An aspartate on a helix of the target, a tautomerase, sat in the middle of the site, surrounded by other acidic side chains and next to a hydrophobic patch. The binder was a nanobody. No affinity measurement stood behind this series of variants, and every structure and outcome was a prediction.

Target sequence: MPLLQFETTVEMTVQQKRSFADAVRTSYSRRMQTGTGHVAVVIRPRGAGELSIGRQTDDDRLLFLDAEIRSGRTFEQKRSFALEVMDLTADEFDVPEPNMKVVFTEHEGRQMMGYDRVGSDWNPDEETDT

Starting nanobody: QWQLVESGGGLVQAGGSLRLSCTASGRGSDVLHMGWYRQTAGNEREWVAFIASLGTANYADSVKGRFTISRDNAKNTVYLQMNSLKPEDTAVYYCARRKKSGDNDPKDLYWGQGTPVTVSS

This is the structural model for those sequences.
């Protein structure tokens, strides 16, 4: 049920966006221990000067993630996912490590839903499909 | 405990083709920037090509249009397809992998042992 919202000044082609979203979805399923089918990814392109962070390098490539997720995961699961996304971003798009940020916002599972499904809190018995 | 193993080098006639392979091994199969350098005797290693985790590729001008880099992330393997080979391409080809927080500067790379390529006229 996560909604993964990216803000970025990285210029991506449609194919790069698709590949990045697929890689993020796979990482989320593996690290956060859930299926891929309900992992939504939003990529919001931003122009020069529209993103900044105080520690950033002179490079203007930035990426921020606001991860809206269900409650119940450990810090280690969340940190592992965050690190993997940041490593992927640095590797694929040469975004400097100081130029990235990840924030998790946790919700009771029932606050997250699709048309045919209302979420529940995450539990360790959930399966991955990756 | 990362290890890079190259293969596929050899002797080939000018105009011929070779395909190099480089397999990264180690625990925690990280998807990282990998590529190739080459070195002739008495010279510094020259960058040839890099490929990012999701397939964004970059090439040195001297090989563009002739060499193609690709990767198979399930196997942690990168390939260099070298077509239209010239005697000037004769070198030892080194696989290289970016350190987690490094860039493509040679001192920020993990290196393989090299695979020799000889292009005869």
């Amino acid at each position: 049920m996560p909604l993964l919202q990216f803000e970025t000044t990285v210029e991506m082609t449609v194919q790069q966006k698709r590949s990045f979203a697929d890689a993020v979805r796979t990482s989320y399923s593996r690290r956060m221990q859930t299926g891929t089918g309900h992992v939504a990814v939003v990529i919001r392109p931003r122009g020069a000067g529209e993103l900044s962070i105080g520690r950033q390098t002179d490079d203007d490539r930035l990426l921020f993630l606001d991860a809206e997720i269900r409650s119940g995961r450990t810090f280690e699961q969340k940190r592992s996912f965050a690190l993997e996304v940041m490593d992927l971003t640095a590797d694929e798009f040469d975004v400097p490590e100081p130029n990235m940020k990840v924030v998790f916002t946790e919700h009771e599972g029932r606050q997250m839903m699709g048309y045919d499904r209302v979420g529940s809190d995450w539990n360790p018995d959930e399966e991955t499909d990756t | 405990q990362w290890q890079l193993v190259e293969s596929g080098g050899g002797l080939v006639q000018a105009g011929g083709s070779l395909r190099l392979s480089c397999t990264a091994s180690g625990r925690g199969s990280d998807v990282l920037h990998m590529g190739w350098y080459r070195q002739t005797a008495g010279n510094e290693r020259e960058w040839v090509a890099f490929i990012a985790s999701l397939g964004t590729a970059n090439y040195a001008d001297s090989v563009k249009g002739r060499f193609t880099i690709s990767r198979d992330n399930a196997k942690n393997t990168v390939y260099l397809q070298m077509n239209s080979l010239k005697p000037e391409d004769t070198a030892v080809y080194y696989c290289a992998r970016r350190k987690k927080s490094g860039d493509n500067d040679p001192k920020d790379l993990y290196w393989g042992q090299g695979t020799p390529v000889t292009v005869s006229s």

Numbering ran sequentially along each chain, without an antibody scheme. All mutations were in the binder, each round building on the best design so far, the incumbent.

Round 1 combined A52→K in CDR2 with S101→P in CDR3, and predicted binding moved upward. The start had no reliable placement on the target. Now K52 lay against target E92 and formed a salt bridge with D94, while P101 rested on target D87 and A90. Lysine plausibly suited the acidic surface and proline may have stiffened its loop, but their effects were not separated. Both were carried forward.

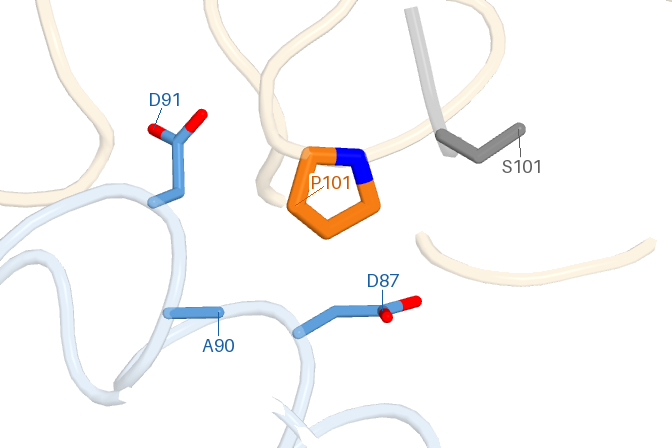
S101→P beside target D87, A90 and D91, with the old side chain gray, the new one orange and target residues blue. Throughout, dashed lines are the polar contacts of just the one model drawn; the text counts only contacts that most of the models share.

Round 2, G28→R in CDR1 with L54→F in CDR2, amounted to a predicted downgrade. The G28 backbone had hydrogen-bonded to target R31. L54 had nestled among target S19, F20, L88, E92 and F93, its backbone bonded to E92. The variant could not be placed with confidence, leaving no contacts to show which larger side chain was responsible. Neither was kept.

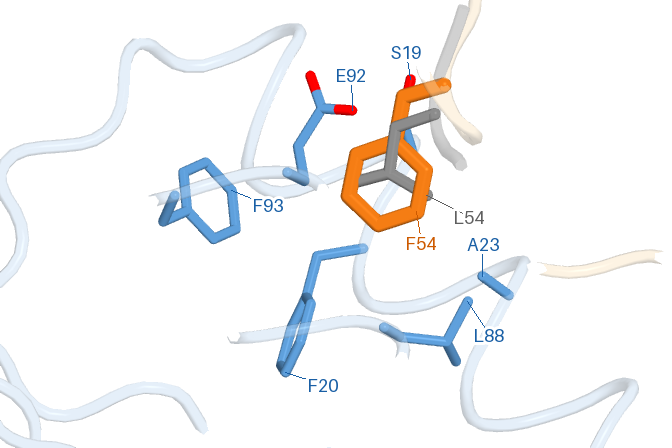
L54→F among target S19, F20, A23, L88, E92 and F93.

The round 3 variant, T56→H in CDR2 with R98→N in CDR3, was a weaker predicted binder than the incumbent. T56 had hydrogen-bonded to target E92, and R98 had formed a salt bridge with D91, the target's central aspartate. Short, neutral asparagine could not replace that charge pairing, a likely cost, though the histidine may also have mattered. No dependable pose emerged, and the incumbent stayed.

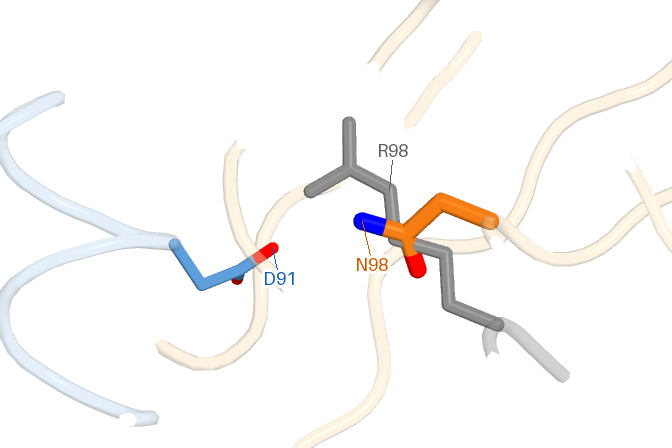
R98→N beside target D91.

With S29→Y engineered into CDR1 in round 4, the target was expected to find the binder an essentially unchanged partner. Serine had touched and hydrogen-bonded to target D87, whereas tyrosine leaned on E84. Backbone bonds from binder G28 to target R31 and binder D30 to target E84 disappeared. The ring's packing may have offset those losses, and S29 was retained.

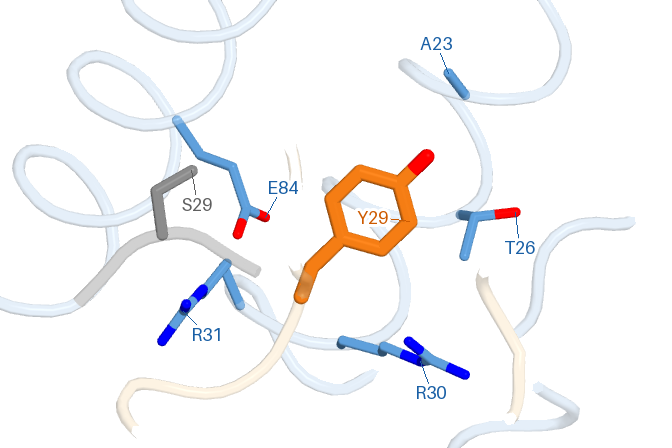
S29→Y with target A23, T26, R30, R31 and E84.

Round 5 paired S53→G with G55→F in CDR2, and predicted binding went sharply downward. S53 had hydrogen-bonded to target D91 and, through its backbone, to D91 and E92, while G55 had only grazed E92. The variant lacked a credible pose and was dropped. Adding one glycine and removing another may have altered the turn that presented this backbone.

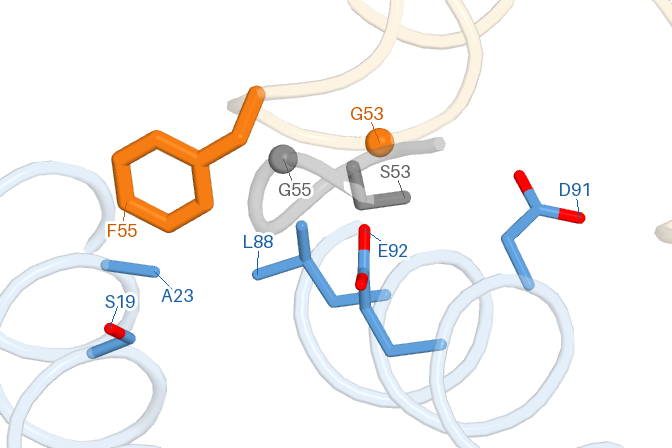
S53→G and G55→F near target S19, A23, L88, D91 and E92.

Round 6, G28→Y with K52→Y, was a large downgrade in computed binding. G28 had offered its backbone to target R31, and K52 had met target E92 and D94. Tyrosine removed the charge behind the D94 salt bridge and may also have constrained CDR1 at position 28, but without a trustworthy complex the cause remained open. The incumbent stood.

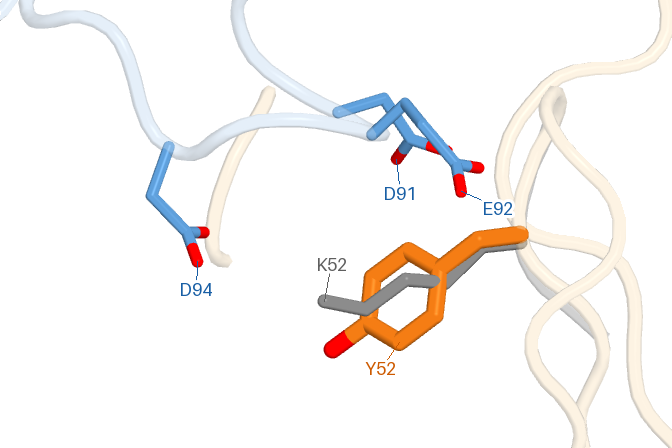
K52→Y beside target D91, E92 and D94.

Set against the incumbent, the round 7 variant, L32→Y in CDR1 with S53→A, was modelled as a weaker binder. L32 had lain across target D87 and D91, and alanine lacked the hydroxyl with which S53 had reached D91. The new arrangement was too uncertain to assign the loss to either mutation, and both were discarded.

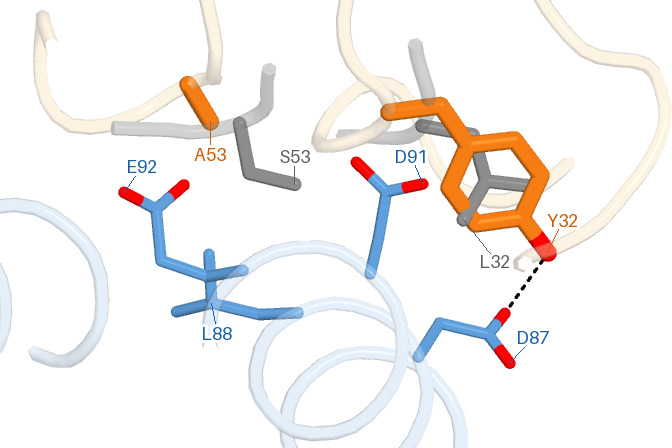
L32→Y and S53→A with target D87, L88, D91 and E92.

Given L54→H and T56→L in round 8, the binder became a far looser predicted partner. A polar ring replaced the leucine that had covered target F20, L88 and F93, and a hydrocarbon replaced the threonine that had bonded to target E92. Each plausibly mismatched its surroundings, although no reliable pose showed how. Neither went forward.

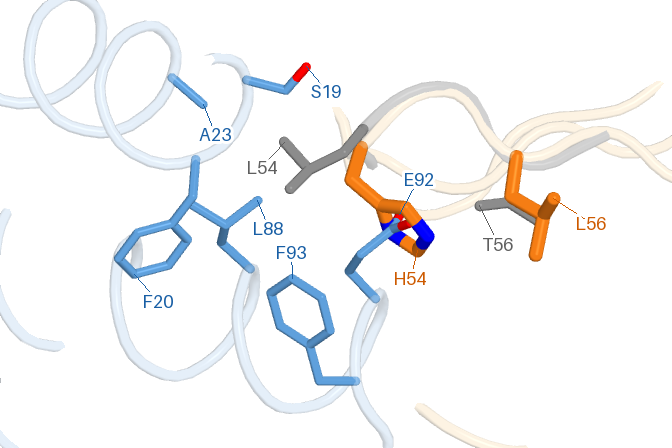
L54→H and T56→L near target S19, F20, A23, L88, E92 and F93.

Round 9 made the single mutation H33→A in CDR1, and predicted binding moved steeply upward. Histidine had pressed against target D91 and hydrogen-bonded to it through both side chain and backbone. Alanine kept only the backbone bond, and the backbone of binder G102 gained its own bond to D91. The ring had probably crowded the aspartate, so that trimming it let CDR3 approach. A side chain could evidently make contacts and still be a net cost. A33 joined the incumbent.

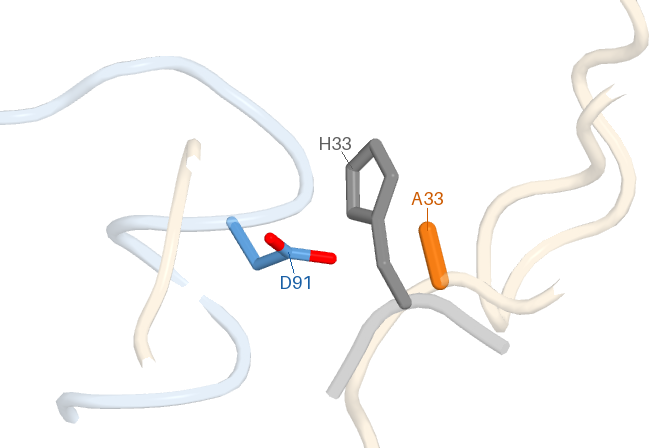
H33→A beside target D91.

In round 10, L32→F read as a neutral mutation for modelled binding. Phenylalanine covered target D87 and D91 as leucine had, while binder S29 and P101 lost their packing against D87. The larger ring seemed merely to redistribute contact along the helix, and L32 stayed.

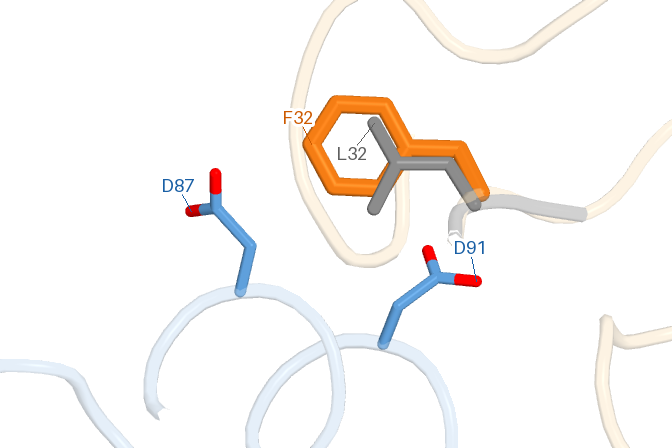
L32→F beside target D87 and D91.

The round 11 variant, S53→Y with G102→R in CDR3, was a stronger predicted binder than the incumbent. By then S53 had only its backbone bond to target E92, which tyrosine preserved while reaching target A23 and L88. R102 kept the backbone bond to target D91, lay against A90 and D94, and formed a salt bridge with D94. These additions apparently outweighed the like charge of nearby target R61 and the loss of contact between binder L54 and target F93. Both mutations were adopted, with the credit shared.

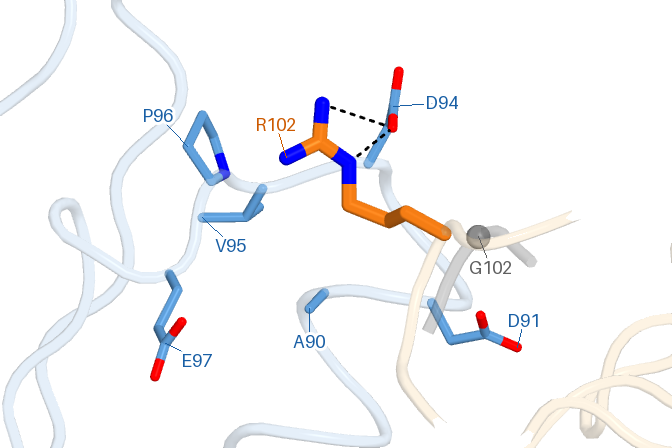
G102→R with target A90, D91, D94, V95, P96 and E97.

With V31→A in CDR1 and P101→H built in for round 12, the target was expected to find the binder a much looser partner. V31 had spanned target E84, D87 and L88, but alanine reached only L88. H101 kept proline's contacts with target A90 and D91, gave up D87, and touched and hydrogen-bonded to E97. Binder S29 also gained contact with target E84, and binder D30 a salt bridge with target R31. Thinner packing around D87 or a more flexible CDR3 may have outweighed these gains. The pair was rejected.

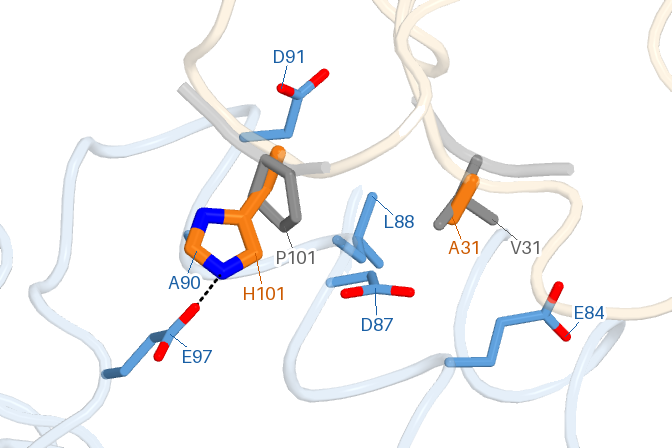
P101→H and V31→A with target E84, D87, L88, A90, D91 and E97.

Round 13 brought L54→V with the reversion R102→G, and computed binding fell a long way. Valine still met target S19 and E92 but no longer reached F20 or L88. Glycine surrendered arginine's packing on target A90 and D94, along with its salt bridge. Both positions kept their backbone bonds, suggesting that the loss lay in the side chains. A new salt bridge from binder D30 to target R31 did not compensate, and the incumbent remained.

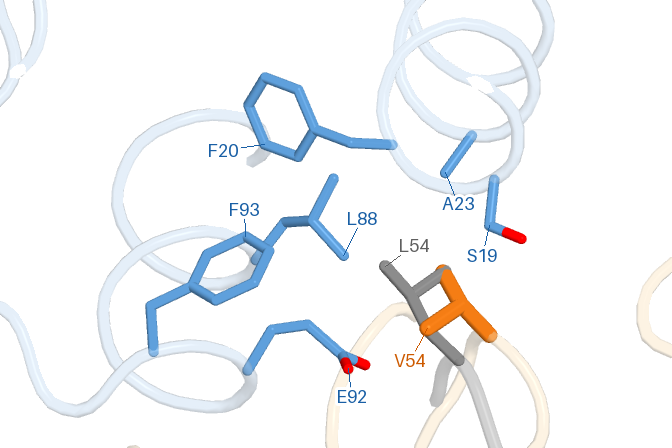
L54→V among target S19, F20, A23, L88, E92 and F93.

Round 14, S29→F with L54→F, counted as a predicted downgrade. F29 left target D87 for T26, R30 and E84, with a backbone bond to E84. F54 added target A23 and F93 to leucine's contacts, and binder K52 gained a bond to the target's D91 backbone. However, binder G28 lost its bond to target R31, and binder D30 lost its salt bridge with target R30 while escaping the like charge of E84. Disturbing CDR1 may have cost more than the rings supplied, though neither mutation was tested alone. Both were set aside.

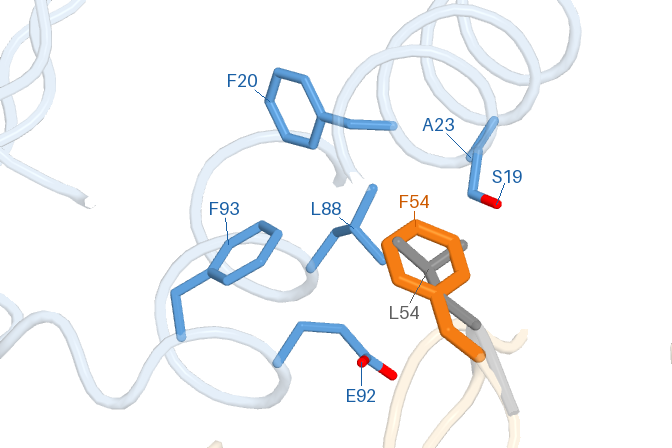
L54→F with target S19, F20, A23, L88, E92 and F93.

The K52→H variant of round 15 was modelled as a weaker binder than the incumbent. Lysine, no longer paired with target D94, had rested on E92 and hydrogen-bonded to its backbone. Histidine touched target D91 and E92 and bonded to the D91 backbone instead, while binder R102 picked up target V95. The contacts did not readily explain the decline, though losing a positive charge over an acidic surface might. K52 was kept.

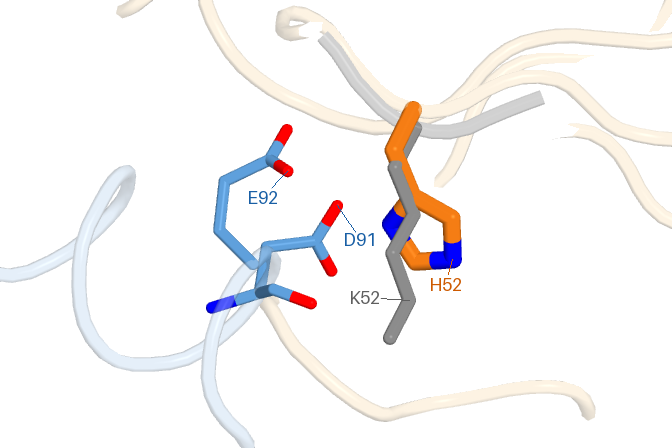
K52→H beside target D91 and E92.

The best design overall was that of round 11, which carried H33→A, A52→K, S53→Y, S101→P and G102→R. It had a confidently modelled interface and far better predicted binding than the start.

Final nanobody: QWQLVESGGGLVQAGGSLRLSCTASGRGSDVLAMGWYRQTAGNEREWVAFIKYLGTANYADSVKGRFTISRDNAKNTVYLQMNSLKPEDTAVYYCARRKKPRDNDPKDLYWGQGTPVTVSS

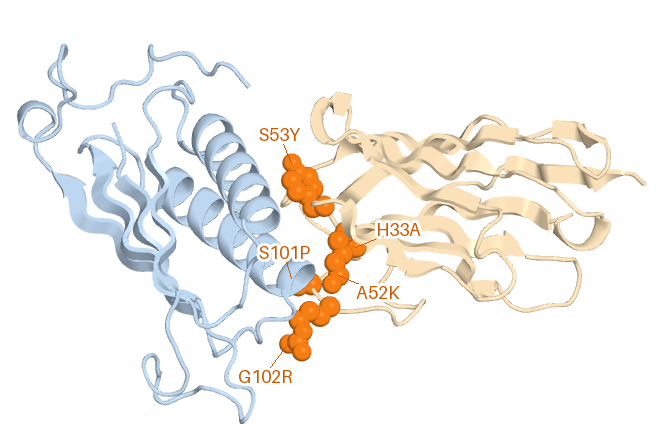
The final complex, with the target pale blue, the binder pale orange and side chains that differ from the start as orange spheres.

The predictions favored a binder that closed around target D91, with a small side chain at 33, backbone hydrogen bonds from 33 and 102, and a salt bridge from R98. Long, positive side chains at binder 52 and 102 suited target E92 and D94. Binder V31, P101 and either leucine or phenylalanine at 32 covered the helix around target D87, while Y53 and L54 occupied the patch formed by target F20, A23 and L88. At the edge, binder G28, S29 and D30 made polar links to target R31, D87 and R30, respectively.

The clearest things to avoid were histidine at binder 33 or 52, each isolated by a single mutation. On the less certain evidence of paired mutations, the predictions also disfavored valine, histidine or phenylalanine at 54, bulky replacements for G28 or G55, and giving up V31, T56, R98, P101 or R102.